Substitutions in an antibody Fv against an acyl carrier protein

The target is the acyl carrier protein of Cedecea neteri: MYAKLYTAIANTIADAKDLSLEDVTEETTLSELELDSLDYVEITVLVKREFGITINFAKSVKSTDITLKEFCSSILSV

The starting binder is an antibody Fv: VH: EVQLVESGGGLVQPGGSLRLSCAASGFTFDKDYMHWVRQAPGKGLEWVASILVRYSYPSYADSVKGRFTISADTSKNTAYLQMNSLRAEDTAVYYCARETKLRTGKGLARRAIVYWGQGTLVTVSS VL: DIQMTQSPSSLSASVGDRVTITCRASQSIGNGVAWYQQKPGKAPKLLIYSASNLYSGVPSRFSGSRSGTDFTLTISSLQPEDFATYYCQQSGLLTTFGQGTKVEIK

Computed backbone of the complex, before any changes:
């Protein structure tokens, strides 16, 4: 589940920000990507539709200094 | 060249319905954010609705929720605004608009509304 | 909803003047502001996106800046073609425009 979720989110971010997938890694922080509110909506819709998960951003993103690995892990945790 | 052409405006009585169309050319709908923005005569711009086309995910201004429905048909490359229960305060020129990706000084992409149609007039009057 | 309070509502200026227009967001929105120019009977045109980035083809006399929740559009030396109405816009899924600033010839 993690690997599929991470890959889906990383591909969405790379496309949205015009980055190559090489430039989006598990160690990349949310702040480095400069995600805006529309980027978060795209991620929310993607995760809901493909994985059936509703992201709780208050729990999952307490700081934009977290990595994509931490973000994806948080989405999967209760 | 990206072009957006609105149609379907006209005169309608309060409580009536109207469907606006926004025909797009110069690109094919996929991951686009499309918007409807209106401007009452002599007034400022008011955002009405948006759709993330790929997921058919809509958002609405509070003033139109429950009355208006935004949609898109990718096979026709056209966005729509279905307007029901129209009121006099809905009288405006309605623009459709498209977000596109633009590079910042850091080389990352950000979205902004770049392309606008010329507008279609909706008049709601007894 | 995020409110965008734009000031002034109108101003009169002469060619060559420095013009400053301000928008204040009711909440923190990062750099999520765009600025538009609109002339009568025409659709708006993008000037500035992401608070400070000049859109391609827009003259360099236009600039944007942010201080906290205050956003500023500046025209360093007003030209005859700059007499228009200017709008700020909070970018995002739930978007909001300021009420507009009409720049008139003095």
């Amino acid at each position: 589940m993690y690997a599929k979720l991470y890959t889906a989110i990383a591909n969405t971010i790379a496309d949205a920000k015009d980055l190559s997938l090489e430039d989006v890694t598990e160690e990349t922080t949310l702040s480095e990507l400069e995600l805006d509110s529309l980027d978060y909506v795209e991620i929310t819709v993607l995760v809901k539709r493909e994985f059936g998960i509703t992201i709780n951003f208050a729990k999952s993103v307490k700081s934009t200094d977290i990595t994509l690995k931490e973000f994806c892990s948080s989405i999967l945790s209760v | 060249e990206v072009q957006l052409v609105e149609s379907g405006g006209g005169l309608v009585q309060p409580g009536g319905s109207l469907r606006l169309s926004c025909a797009a050319s110069g690109f094919t709908f996929d991951k686009d954010y499309m918007h409807w923005v209106r401007q009452a005569p002599g007034k400022g711009l008011e955002w009405v609705a948006s759709i993330l086309v790929r997921y058919s995910y809509p958002s609405y201004a509070d003033s139109v929720k429950g009355r208006f429905t935004i949609s898109a048909d990718t096979s026709k490359n056209t966005a729509y605004l279905q307007m029901n229960s129209l009121r006099a305060e809905d009288t405006a020129v309605y623009y459709c608009a498209r977000e596109t990706k633009l590079r910042t000084g850091k080389g990352l992409a950000r979205r902004a509304i770049v392309y606008w149609g010329q507008g279609t007039l909706v008049t709601v009057s007894s | 909803d995020i409110q965008m309070t734009q000031s002034p509502s109108s101003l009169s200026a002469s060619v060559g003047d420095r013009v400053t227009i301000t928008c204040r967001a009711s909440q923190s929105i990062g750099n999520g502001v765009a600025w538009y120019q609109q002339k009568p009977g025409k659709a708006p045109k993008l000037l500035i996106y992401s608070a400070s980035n000049l859109y391609s083809g827009v003259p360099s006399r236009f600039s944007g800046s942010r201080s906290g929740t205050d956003f500023t559009l500046t025209i360093s030396s007003l030209q005859p073609e700059d007499f228009a109405t200017y709008y700020c816009q909070q970018s995002g899924l739930l978007t909001t425009f300021g009420q507009g600033t009409k720049v008139e010839i003095k």

The site is a largely helical, acidic surface spanning target residues D15 to L19 and much of E32 to E50. Binder residues are marked VH or VL, all others belong to the target, and numbering is sequential along each chain. Every structure and outcome here is computed by a model and is unverified by experiment.

1. In the starting design, VH Y55 lies against target V45 and R49, VH Y57 covers V41 and V45, and VH R103 grazes D18. Suppose VH Y55N, Y57K and R103K go in together. What happens to predicted binding? It decreases sharply. The model cannot place the binder with confidence, so the new contacts are unknown. Stripping aromatic rings from the target's valines is a plausible cause, but the substitutions cannot be judged separately.

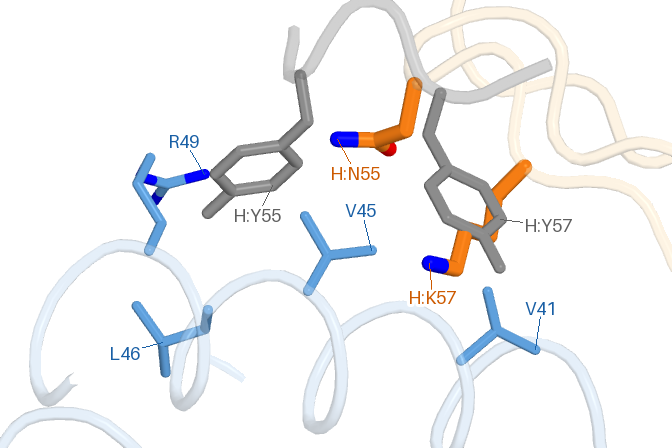
VH Y55N and Y57K beside target V41, V45, L46 and R49, with old side chains gray, new ones orange and target residues blue. Each close-up shows one of several predicted models, with close polar atoms joined by dashes; the text follows the consensus of the predictions, so the two can differ.

2. VH G107 brushes target K17, while VL G32 makes no lasting contact. Gain, loss or no change from VH G107A with VL G32E? A predicted gain, and both carry forward. VL E32 rests against D36 and hydrogen-bonds to the side chain and backbone of S37, whereas VH A107 only skims K17 to L19. The new bonds may explain the gain, though the pair is tested together.

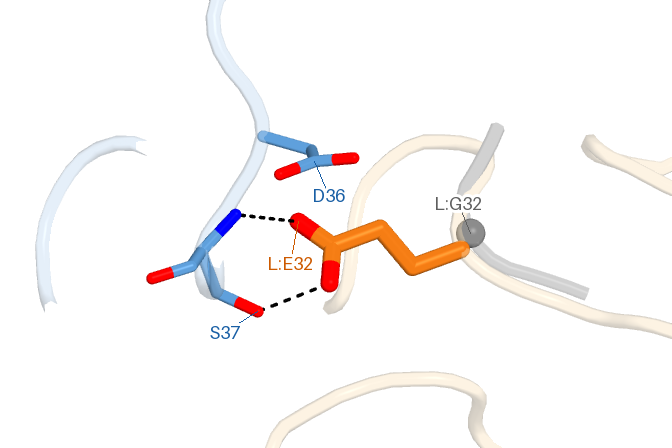
VL G32E with target D36 and S37.

3. VH Y55 now touches target V45, L46 and R49, and VL G92 grazes S37 and L38. Does a variant with VH Y55Q and VL G92N at least match the best design so far? No, it is predicted to fall far short. VH Q55 keeps only V45. VL N92 gains a backbone hydrogen bond to S37, but VL E32 loses its bonds to that residue. Both the missing ring and the rearrangement around S37 could be costly.

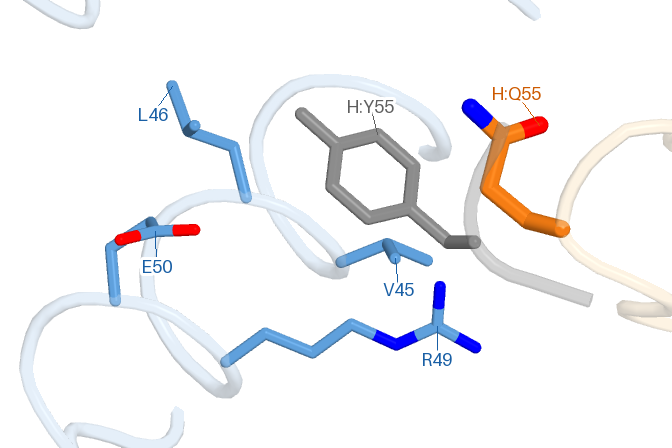
VH Y55Q with target V45, L46, R49 and E50.

4. VH K31 forms a salt bridge with target D15, and VH L108 sits against K17, L19, L33 and E34. Would VH K31Y and L108Y make the Fv bind any differently? Yes, more weakly, the model predicts. VH Y108 adds a hydrogen bond to the backbone of target E32, but VH Y31 has no stable partner, and VH K101 loses its salt bridge to D18. The lost polar contacts may outweigh the larger ring's reach.

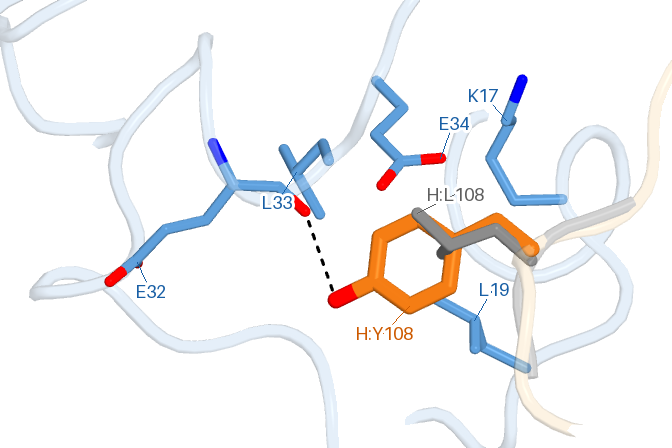
VH L108Y with target K17, L19, E32, L33 and E34.

5. VH D30 has no regular contact, VH K31 pairs with target D15, and VH Y33 touches L38 and bonds to its backbone. Does the Fv bind better with VH D30S, K31N and Y33W? Yes, it is predicted to, and all three carry forward. VH W33 spreads over L38, V41 and E42 and hydrogen-bonds to E42. VH N31 holds D15 by a hydrogen bond, and VH S30 stays free. Tryptophan's broad ring and NH donor seem suited to this mixed patch, and shedding an aspartate may help against an acidic target, but the credit is shared.

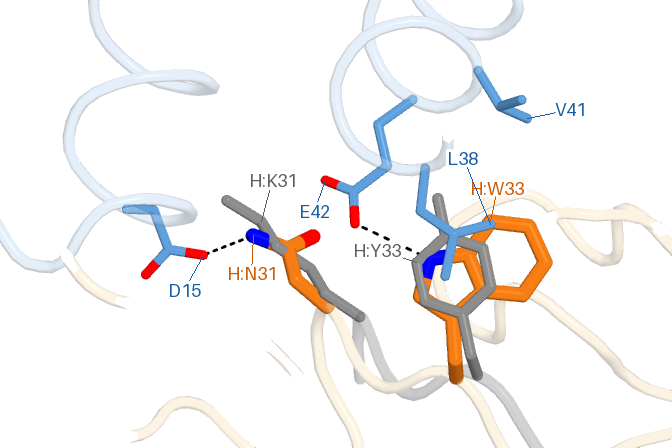
VH Y33W and K31N with target D15, L38, V41 and E42.

6. VH Y57 covers target V41 and V45. Would VH Y57K alone tighten or loosen the grip? Loosen it, by prediction. The lysine still reaches V45 but lets go of V41. A flat ring probably shields these nonpolar side chains better than a thin, charged chain does, which also fits trial 1.

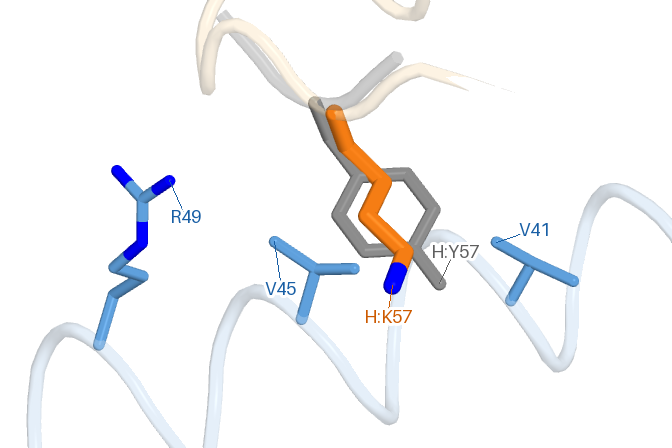
VH Y57K with target V41, V45 and R49.

7. VH L52 rests against target E42. If VH L52K is introduced, what happens to predicted binding? It decreases steeply. The lysine forms a salt bridge with E42, while VH Y55 loses a hydrogen bond it had acquired with E50. Since E42 already pairs with VH R111, another positive charge may not repay the cost of leaving water.

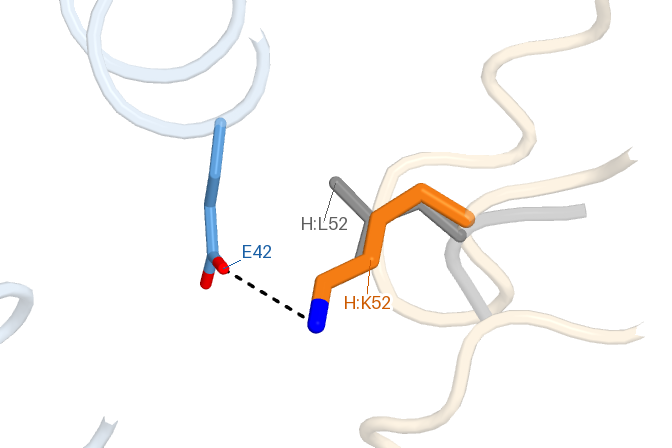
VH L52K with target E42.

8. VH Y55 spans target V45, L46, R49 and E50, and VH E99 just reaches L38. Gain, loss or no change from VH Y55H with E99K? A predicted loss. The histidine keeps V45 and R49 but gives up L46 and E50. VH K99 finds no acidic partner, and VH K101 loses its salt bridge to D15. Asparagine, glutamine and histidine at VH 55 all appear in weaker designs, suggesting that tyrosine's size matters, though none is tested alone.

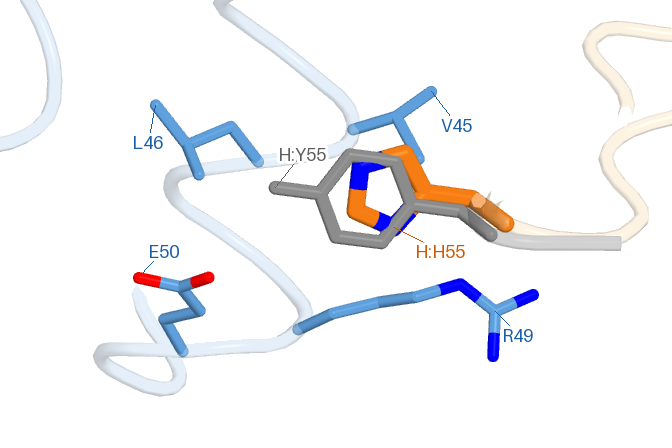
VH Y55H with target V45, L46, R49 and E50.

9. VL S91 has no persistent contact with the target. Is VL S91T at least as good as the best design so far? Yes, it is predicted to surpass it, and the substitution carries forward. The threonine only grazes target L38, and VL E32 now lies near the like charge of D36. These contacts do not explain the gain, although a branched side chain might steady the loop.

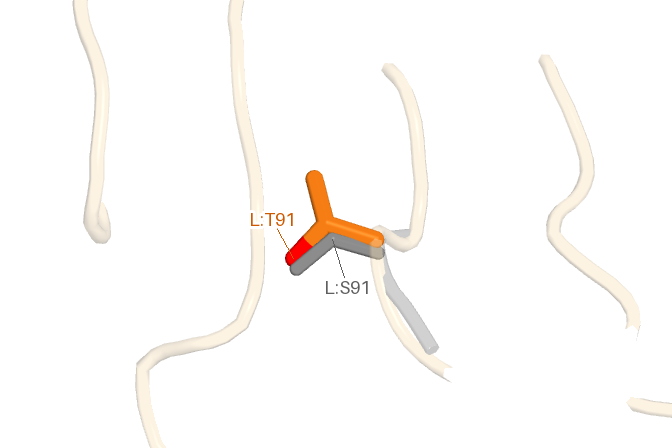
VL S91T, with no target residue near enough to draw.

10. VH R103 binds target D18 by a salt bridge and a hydrogen bond to its backbone. VH R111 lies on L38 and bridges to D39 and E42. Would VH R103N and R111Y change how the Fv binds? Yes, it is expected to bind far more weakly. VH N103 loses contact, VH Y111 only brushes A16, D36 and D39, and VH W33 parts from E42. Neutral side chains cannot form salt bridges, which probably accounts for much of the drop.

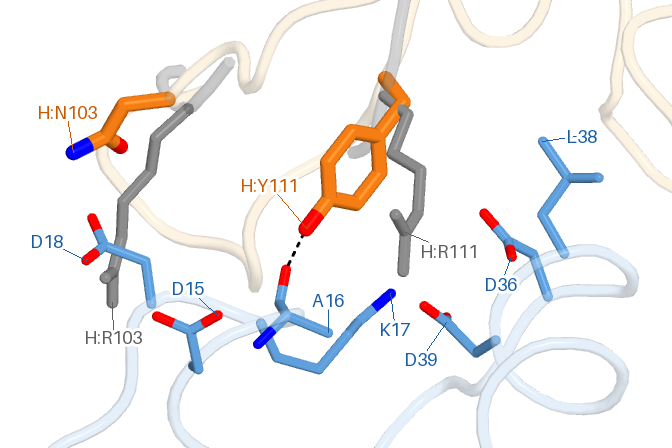
VH R111Y and R103N with target D15 to D18, D36, L38 and D39.

11. VH R103 pairs with target D18, and VH A107 has no lasting contact. Does the Fv bind better with VH R103K and A107G? No, about the same in the model, so the best design so far stands. The lysine keeps the salt bridge without the backbone bond, and the glycine skims K17. Either positive side chain appears to serve opposite D18.

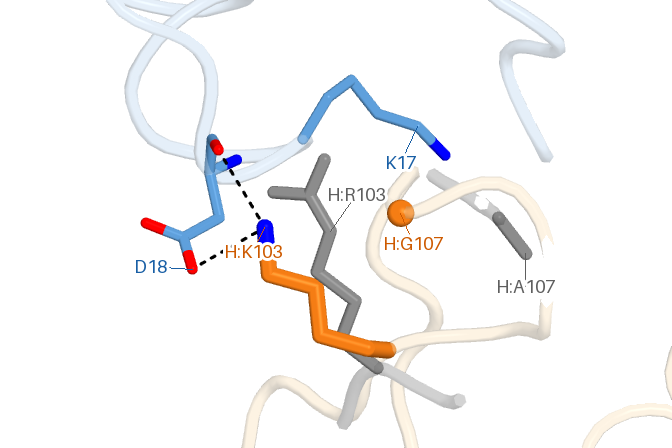
VH R103K and A107G with target K17 and D18.

12. VH L52 touches target E42, VH K101 holds D15 and A16, and VH R103 holds D18. Would VH L52R, K101R and R103F tighten or loosen the grip? The prediction is a much looser grip. VH R101 reproduces the lysine's contacts, and VH F103 touches D18 without a salt bridge. VH R52 pairs with E42 while VH W33 loses it. The result echoes trial 7, though losing the charge at VH 103 may contribute too.

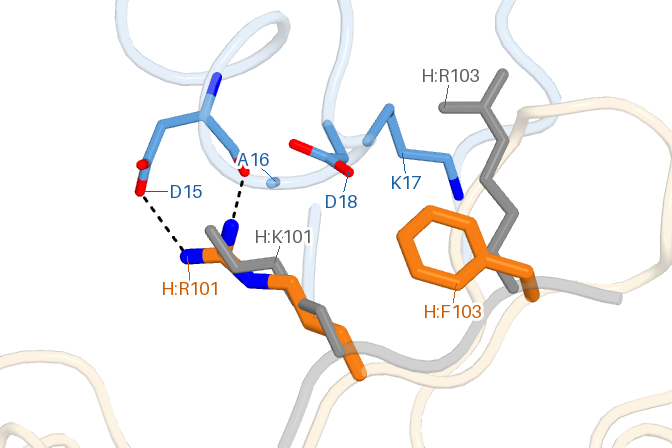
VH K101R and R103F with target D15, A16, K17 and D18.

13. VH A109 hydrogen-bonds through its backbone to target K17, and VH R111 engages L38, D39 and E42. With VH A109W and R111K, what happens to predicted binding? It decreases greatly. VH W109 still bonds to K17 and adds D18, but VH K111 keeps only D39, and VH W33 again loses E42. Arginine's broad tip may be needed to span both acids, though the bulky new tryptophan could also shift the loop.

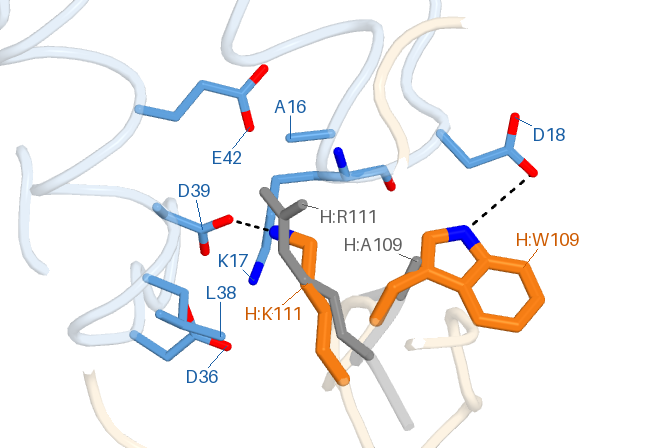
VH A109W and R111K with target A16 to D18, D36, L38, D39 and E42.

14. Neither VH A107 nor VL G30 holds on to the target. Gain, loss or no change from VH A107G with VL G30D? Essentially no predicted change, and neither is kept. The new residues make no lasting contact either. Together with trial 11, this suggests that the alanine matters little and points indirectly to VL E32 as the source of the gain in trial 2.

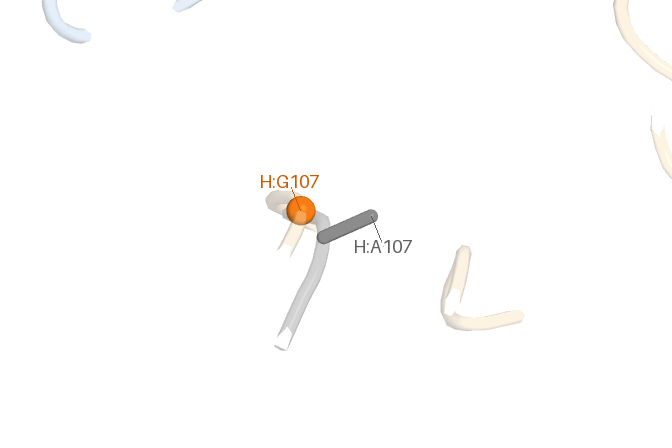
VH A107G, with no target residue within drawing range.

15. VH W33 covers target L38, V41 and E42, and VH R110 forms a salt bridge with E34 while lying near the like charge of K17. Does a variant with VH W33Y and R110S measure up to the best design so far? No, it is predicted to fall well short. The tyrosine touches only L38, and the serine loses contact. Giving up E42 and E34 likely outweighs any relief of repulsion, but each substitution's share is unknown.

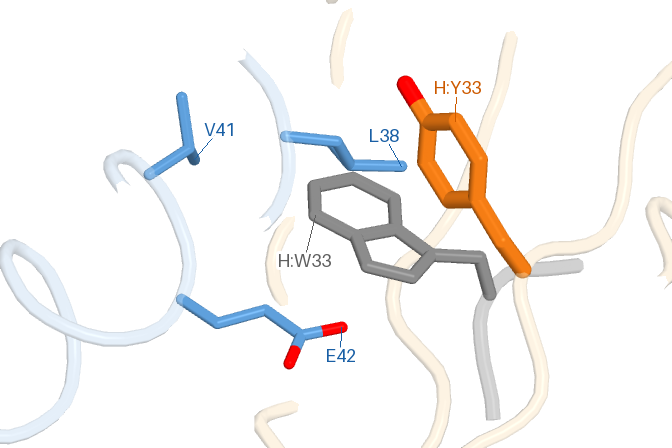
VH W33Y with target L38, V41 and E42.

The best design overall comes from trial 9 and is predicted to bind far better than the start. It carries VH D30S, K31N, Y33W and G107A with VL G32E and S91T: VH: EVQLVESGGGLVQPGGSLRLSCAASGFTFSNDWMHWVRQAPGKGLEWVASILVRYSYPSYADSVKGRFTISADTSKNTAYLQMNSLRAEDTAVYYCARETKLRTGKALARRAIVYWGQGTLVTVSS VL: DIQMTQSPSSLSASVGDRVTITCRASQSIGNEVAWYQQKPGKAPKLLIYSASNLYSGVPSRFSGSRSGTDFTLTISSLQPEDFATYYCQQTGLLTTFGQGTKVEIK

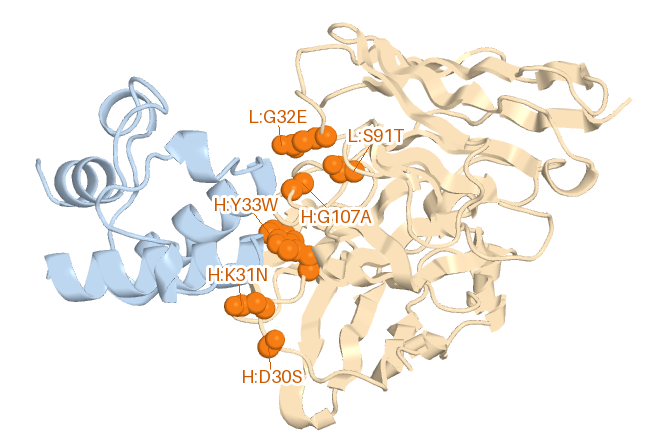
The final complex, with the target pale blue, the binder pale orange and side chains that differ from the start as orange spheres.

The predictions favor aromatic cover for the target's nonpolar residues: tryptophan at VH 33 over L38 and V41, bonded to E42, and tyrosines at VH 55 and 57 along V41 to E50. They favor positive partners for its acids, with VH K101 at D15, arginine or lysine at VH 103 for D18, VH R110 at E34 and VH R111 across D39 and E42. The preferred design also has VH N31 bonded to D15, VH L108 and A109 against K17, VL E32 bonded to S37, and threonine at VL 91.

The predictions argue against shrinking the aromatics, neutralizing the arginines or replacing the leucine at VH 52 with a positive residue. Even on this acidic target, a new salt bridge can come with weaker predicted binding.